Engineer: An aspartate on one helix of the target lies close to a lysine and an arginine, with aromatic rings nearby. The target is a response regulator receiver domain-containing protein from Salinimicrobium: MKTNRELEILIVEDDLIISRLHKFSLKGALKNDIKIVGNGREALSYLDEVAEEKQKILVLLDLNMPVMNGWDFLEACHTRPYANQLVVMVVTSSLFRHDNKRALDYPRVMGFYSKPLRKEHIPQILEHPEVAPLIS

The starting binder is a nanobody, numbered sequentially along its chain: QVQLAETGGGLVQPGGARTLSCAASESTFSRLVLGWYRQAPGKPRELVAEIFRFGRINYGDSLKGRFTISRDNAANTVNLQMNNLAPEDTALYYCNAILFRPSDADEYWGQGTQVTVSS

In silico complex, binder last:
Amino acid sequence: MKTNRELEILIVEDDLIISRLHKFSLKGALKNDIKIVGNGREALSYLDEVAEEKQKILVLLDLNMPVMNGWDFLEACHTRPYANQLVVMVVTSSLFRHDNKRALDYPRVMGFYSKPLRKEHIPQILEHPEVAPLIS
Amino acid sequence: QVQLAETGGGLVQPGGARTLSCAASESTFSRLVLGWYRQAPGKPRELVAEIFRFGRINYGDSLKGRFTISRDNAANTVNLQMNNLAPEDTALYYCNAILFRPSDADEYWGQGTQVTVSS
């Protein structure tokens, strides 16, 4: 029987104020370490390096970022060997009419939220069946 | 540019079944989000089912369980299997396709095919 393994939490957000707010909100509910990166390229590089060491990776993903935006990140990561380890929650400031549908097109996108995350969203994210057993 | 052509409509008895098919003229069919919508006279158009590029499916709230959407990327078709049809399913059924671009989306509609369930 396989035991639960460490959960990695990754915030992909270029706005330093927002990323720190989200880290603070999550730390109020869990003890797991949280990594912040500022764009999709940094996110992919990090995941390519560490994903095989983790059972699951919870990704809070902004769509609008420099260098590599959230859409480019989603296209790149969904075909990676670790794609099924990702639980992606899109957290973005702009809700263009089709953005929800476009994001949900990616199989590992499990939620779509306005940034900044609100107090009621934290339990919803952390209670996801693939995340909840791994919270420390 | 995507052109959509629906087939399979017609008159059907209550409790019957029918399969609608939509052929697309697009060589990059596998990149489309595809769907079926319907509109009864005097009512707003409503989602019946949609199927995304990587297989996620979304059904209209009242239609799940009786209707099944599928896509055949080799044949460039999206199909709607309708079972246990009732008079309230009488409507014009439209094929829909969405192609997402970096900052916009192109949305395409077929001309529709009529399904009429006798009362």

How do they meet?

Analyst: All structures and binding outcomes here are computed, not measured. The binder's CDR2 loop gathers around that aspartate, target Asp105, while CDR3 lies against target His98, Lys101 and Arg102.

Engineer: Binder Phe100, in CDR3, rests on those helix residues. What does Phe100 to Leu do?

Analyst: It is predicted to bind worse, so the baseline stays. No reliable pose emerges, perhaps because leucine cannot cover the ring's broad footprint.

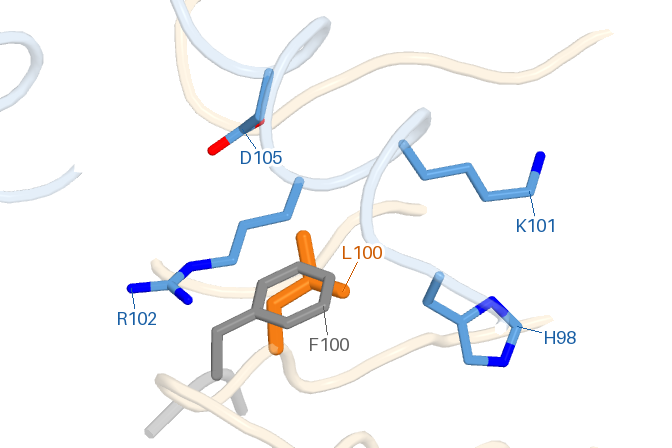
Phe100 to Leu beside target His98, Lys101, Arg102 and Asp105, with the old side chain gray, the new one orange and target residues blue. Here and below, any dashes link polar atoms that lie close in one sampled model; some don't hold up in repeat predictions, and the text doesn't count them.

Engineer: In CDR2, Phe54 lies against target His78, Asp105, Tyr106 and Pro107. What about Phe54 to Leu?

Analyst: A predicted gain makes this the baseline. Leucine keeps the packing on His78, Tyr106 and Pro107, and its backbone hydrogen-bonds to Asp105. Binder Phe52 also reaches target Leu104, so the loop may settle differently.

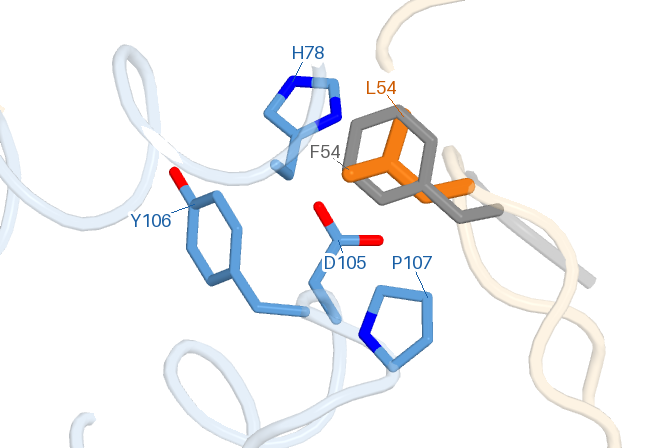
Phe54 to Leu with target His78, Asp105, Tyr106 and Pro107.

Engineer: Binder Pro102, in CDR3, has a backbone hydrogen bond with target Arg102. And Pro102 to Asp?

Analyst: Predicted binding is about the same, and the baseline stands. The bond persists and binder Ser103 meets target Phe96, but the new carboxylate forms no salt bridge.

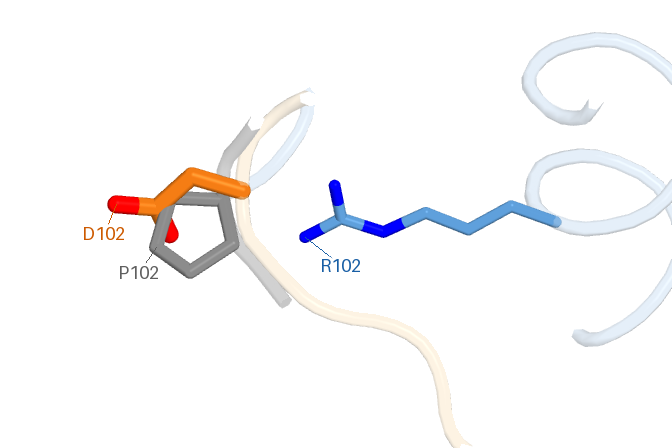
Pro102 to Asp beside target Arg102.

Engineer: Suppose Pro102 to Asp comes with Asp104 to Gly, at a CDR3 position with no lasting target contact.

Analyst: The prediction hardly moves, so neither is kept. Binder Asp102 only grazes target Arg102, and Gly104 makes no stable contact.

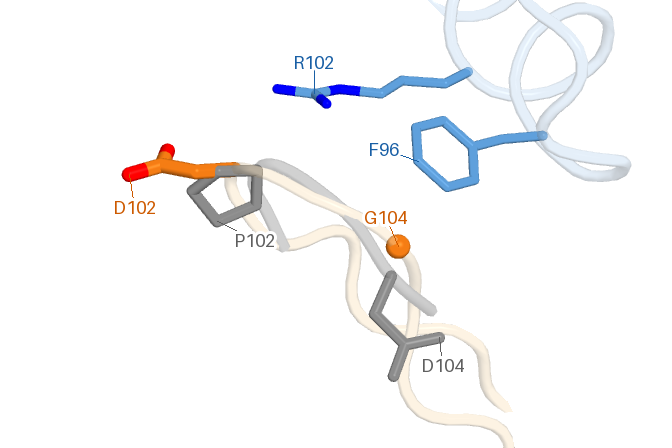
Pro102 to Asp and Asp104 to Gly, with target Phe96 and Arg102.

Engineer: Take Leu54 to Asp, Phe100 to Met and Arg101 to Gln. The first two fill the patches at target His78 and His98, and the arginine's backbone bonds to target Arg102.

Analyst: This design is predicted to bind far worse and is dropped. It has no dependable pose. Disturbing both patches, and putting an acid near target Asp105, could explain that, but the replacements cannot be separated.

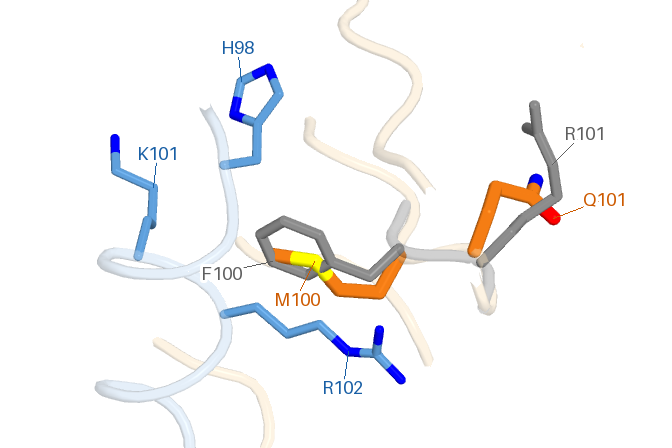
Phe100 to Met and Arg101 to Gln, laid onto the earlier pose, with target His98, Lys101 and Arg102.

Engineer: What about Leu54 to Gly alone, where leucine covers target His78, Tyr106 and Pro107?

Analyst: That is a predicted loss, and leucine stays. Glycine holds no steady contact, and binder Arg53 loses its links to target Glu75 and Tyr106, although binder Tyr37 gains a hydrogen bond to target Lys101. A side chain here probably steadies its neighbour too.

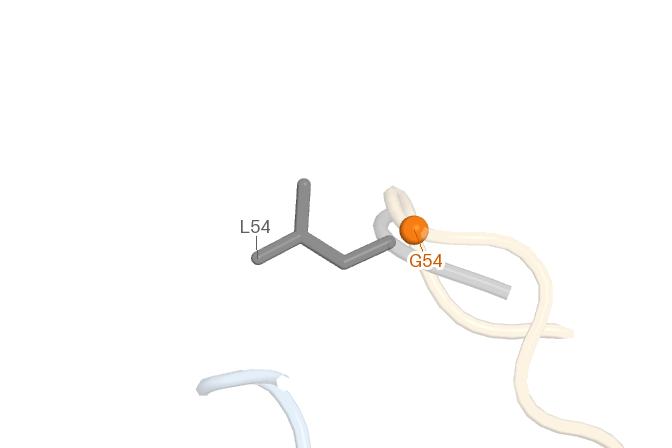
Leu54 to Gly, with the old binder laid onto the new pose and no target residue close enough to draw.

Engineer: In CDR3, Ile98 brushes target Lys101, and Glu107 has no regular partner. How do Ile98 to Leu and Glu107 to Ser fare?

Analyst: The pair is predicted to bind more weakly and is set aside. Leu98 only skims target His98 and Lys101, Ser107 stays free, and binder Ser103 meets target Phe96. These contacts do not explain the loss.

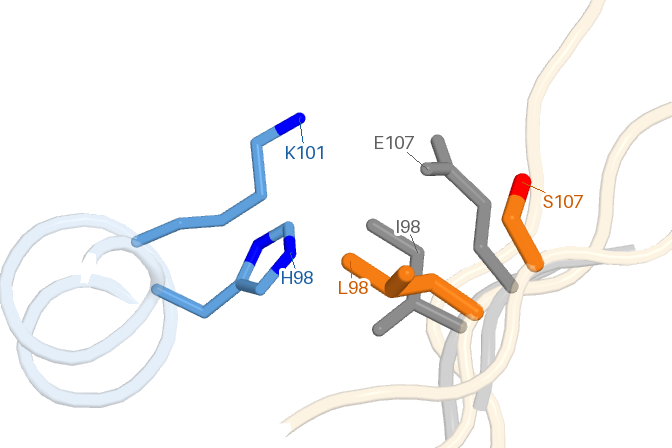
Ile98 to Leu and Glu107 to Ser, with target His98 and Lys101.

Engineer: Consider Val33 to Ala, Phe52 to Leu and Pro102 to Asp. Val33, in CDR1, has no steady contact, Phe52 rests on target Lys101, Leu104 and Asp105, and Pro102 has its backbone bond to target Arg102.

Analyst: Together they are predicted to bind better and become the baseline. Binder Asp102 now forms a salt bridge with target Arg102, hydrogen-bonds to Asn69 and packs against Trp71. Leu52 keeps target Lys101 and Asp105, while Ala33 remains uninvolved.

Elsewhere, binder Arg56 gains contact with target Asp105 as Arg53 loses its salt bridge there, and binder Glu107 pairs with target Arg97. Since the aspartate alone made no difference, the smaller side chains may let it seat, but no single replacement earns the credit.

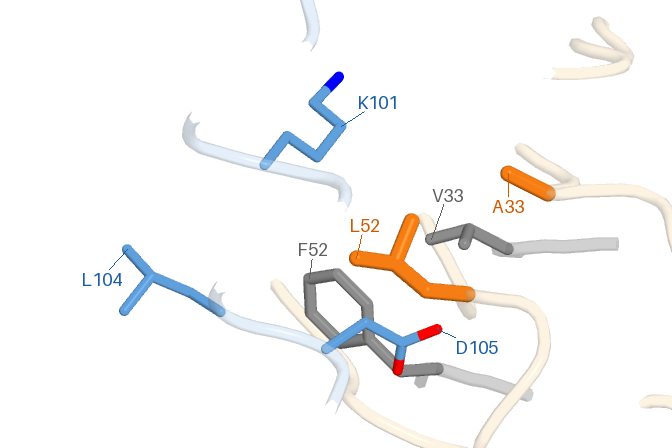
Phe52 to Leu and Val33 to Ala, with target Lys101, Leu104 and Asp105.

Engineer: Leu54 now touches target His78, Asp105 and Tyr106. What happens on reversing it, Leu54 to Phe?

Analyst: Predicted binding is essentially level, so leucine remains. The ring adds target Pro107, but the binder's Arg53 bond to target Tyr106 and Glu107 bridge to target Arg97 disappear. Leucine's earlier advantage seems to depend on its surroundings.

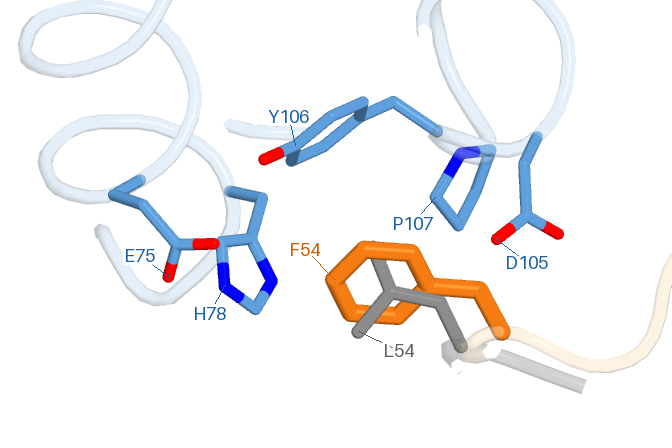
Leu54 to Phe with target Glu75, His78, Asp105, Tyr106 and Pro107.

Engineer: And Leu54 to Tyr at that patch, with Leu52 to Phe over target Lys101 and Asp105?

Analyst: The design is predicted to bind worse, leaving the baseline in place. Tyr54 hydrogen-bonds to target Glu75 and Phe52 keeps the same partners, while binder Arg53 regains its bridge to target Asp105 and Arg56 lets go of that residue. Paired rings may crowd the loop.

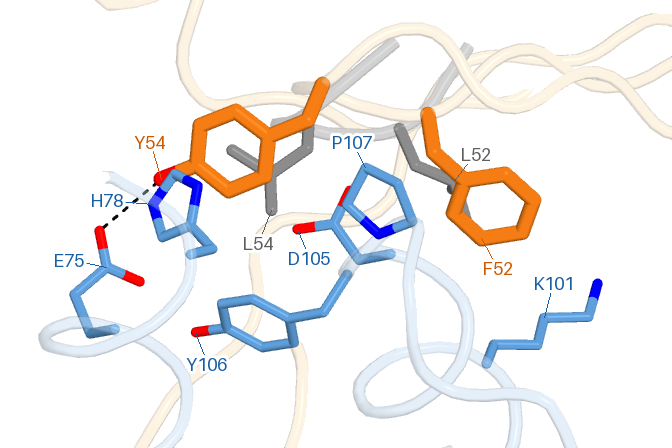
Leu54 to Tyr and Leu52 to Phe, with target Glu75, His78, Lys101, Asp105, Tyr106 and Pro107.

Engineer: Binder Phe100 covers target His98 and Arg102, and Arg101 bonds to the latter through its backbone. What of Phe100 to Thr with Arg101 to Leu?

Analyst: They bring a predicted loss and are discarded. Thr100 reaches only target Arg102, which Leu101 scarcely meets, although binder Ile98 takes up packing on target His98. The missing ring probably matters, as may the lost backbone bond.

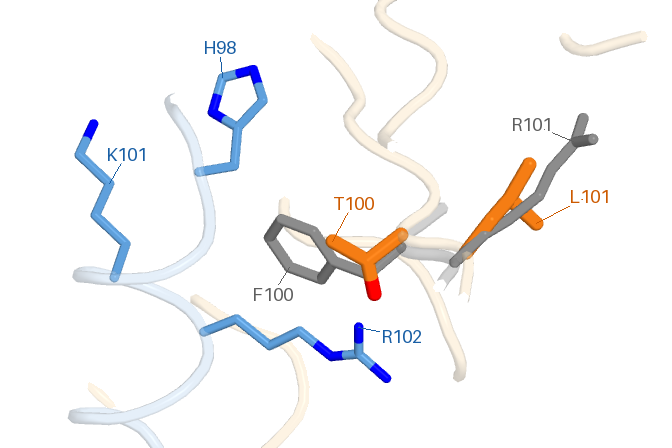
Phe100 to Thr and Arg101 to Leu, with target His98, Lys101 and Arg102.

Engineer: Glu50, in CDR2, forms a salt bridge with target Lys101, and binder Asp104 grazes target Phe96. How about Glu50 to Gln with Asp104 to Trp?

Analyst: Predicted binding is far weaker, so both are rejected. The pose shifts, Gln50 hardly reaches Lys101, and Trp104 finds no partner. Binder Leu52 also loses Lys101, and Arg56 loses target Asp105. Neutralizing the glutamate plausibly removes an anchor, though the bulky tryptophan may contribute.

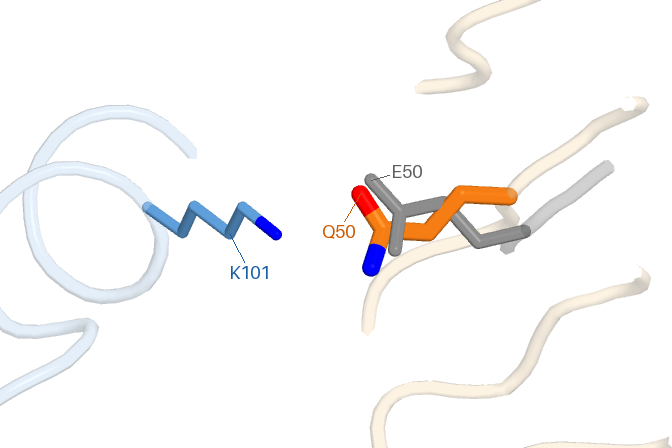
Glu50 to Gln beside target Lys101.

Engineer: Take Leu52 to Ala, Arg56 to Lys and Ser103 to Lys. Leu52 rests on target Lys101 and Asp105, Arg56 holds target Leu104 and Asp105, and Ser103 brushes target Phe96.

Analyst: A large predicted loss leaves the baseline untouched. Ala52 no longer reaches Lys101, Lys56 keeps only a backbone bond to Asp105, and Lys103 skims target Asn64 and Phe96. Thinner CDR2 packing is a likely cause, since lysine also lacks arginine's flat, hydrogen-bonding end.

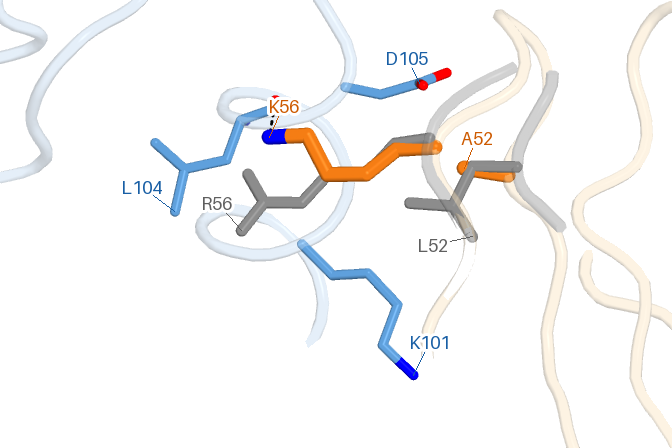
Arg56 to Lys and Leu52 to Ala, with target Lys101, Leu104 and Asp105.

Engineer: What about Ser103 to Asp alone, at that light contact with target Phe96?

Analyst: There is no clear predicted change, and serine stays. Aspartate packs against Phe96, but an aromatic ring presumably offers its charge little.

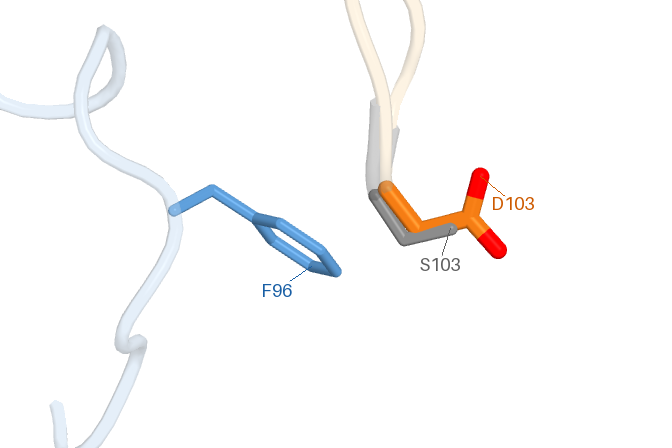
Ser103 to Asp beside target Phe96.

Engineer: Binder Arg53 bridges to target Glu75 and hydrogen-bonds to Asp105 and Tyr106, while Gly55 just grazes Asp105. And Arg53 to Lys with Gly55 to Arg?

Analyst: The prediction is much the same, so the baseline holds. Lys53 loses Tyr106 but keeps the salt bridge and the backbone bond to Asp105, which Arg55 hardly contacts. Either positive side chain seems able to serve Glu75.

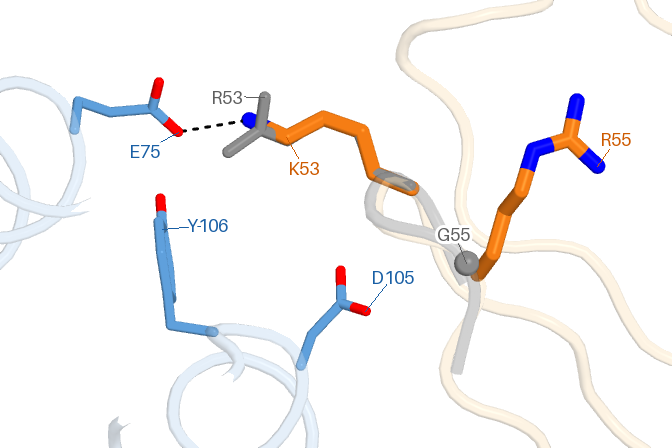
Arg53 to Lys and Gly55 to Arg, with target Glu75, Asp105 and Tyr106.

Engineer: Binder Ile98 lightly touches target His98 and Lys101, as Asp104 does target Phe96. What follows from Ile98 to Glu with Asp104 to Gly?

Analyst: This design is predicted to bind more tightly and becomes the baseline. Glu98 hydrogen-bonds to His98 and forms a salt bridge with Lys101. Gly104 has no steady contact, and binder Glu107 loses target Arg97. An acid facing this basic patch is the likely reason, though the glycine may help.

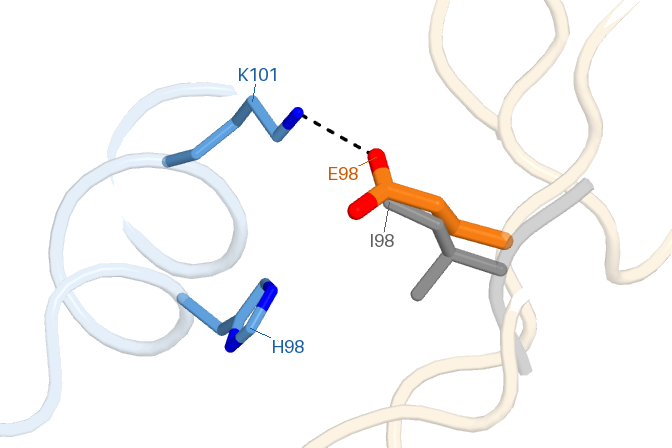
Ile98 to Glu with target His98 and Lys101.

Engineer: Leu52 still lies on target Lys101 and Asp105, and Leu54 on His78, Asp105 and Tyr106. What about Leu52 to Tyr with Leu54 to Asn?

Analyst: The pair is predicted to bind much worse and is not kept. No trustworthy pose remains to inspect. Extra bulk at 52 and a small polar group at 54 could each be responsible.

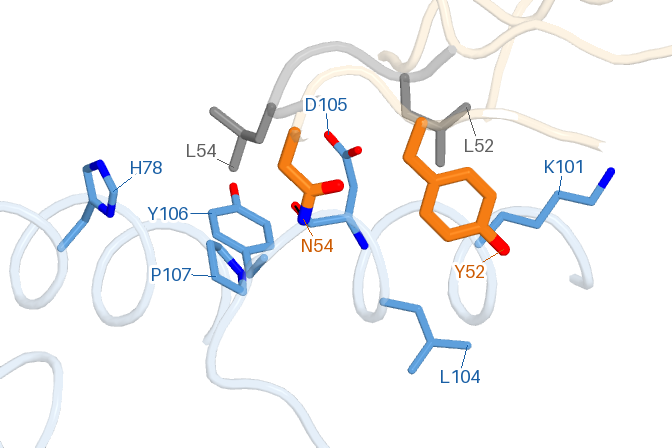
Leu54 to Asn and Leu52 to Tyr, with target His78, Lys101, Leu104, Asp105, Tyr106 and Pro107.

Engineer: Which design comes out best overall?

Analyst: The one carrying Val33 to Ala, Phe52 to Leu, Phe54 to Leu, Ile98 to Glu, Pro102 to Asp and Asp104 to Gly. It is predicted to bind far better than the start, with moderate confidence in the modelled interface. Its sequence is: QVQLAETGGGLVQPGGARTLSCAASESTFSRLALGWYRQAPGKPRELVAEILRLGRINYGDSLKGRFTISRDNAANTVNLQMNNLAPEDTALYYCNAELFRDSGADEYWGQGTQVTVSS

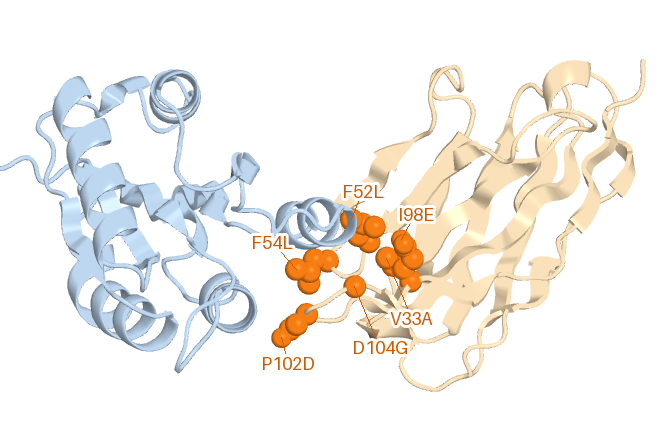
The final complex, with the target pale blue, the binder pale orange and side chains that differ from the start as orange spheres.

Engineer: So what does this target want from a binder?

Analyst: The predictions favor acids facing its basic residues: binder Glu50 and Glu98 at target Lys101, and binder Asp102 at target Arg102, in the company of Ala33 and Leu52. They favor a positive side chain at binder 53 for target Glu75, and Arg56 against target Leu104 and Asp105, with the CDR2 backbone bonding to that aspartate.

For packing, they favor the binder's Phe100 over target His98 and Arg102, leucine at 52, and leucine or phenylalanine at 54 against target His78 and Tyr106. They argue against emptying position 54 or dropping the ring at 100. On evidence from combined replacements only, they also discourage polar residues at 54, alanine or tyrosine at 52, lysine at 56 and neutralizing Glu50.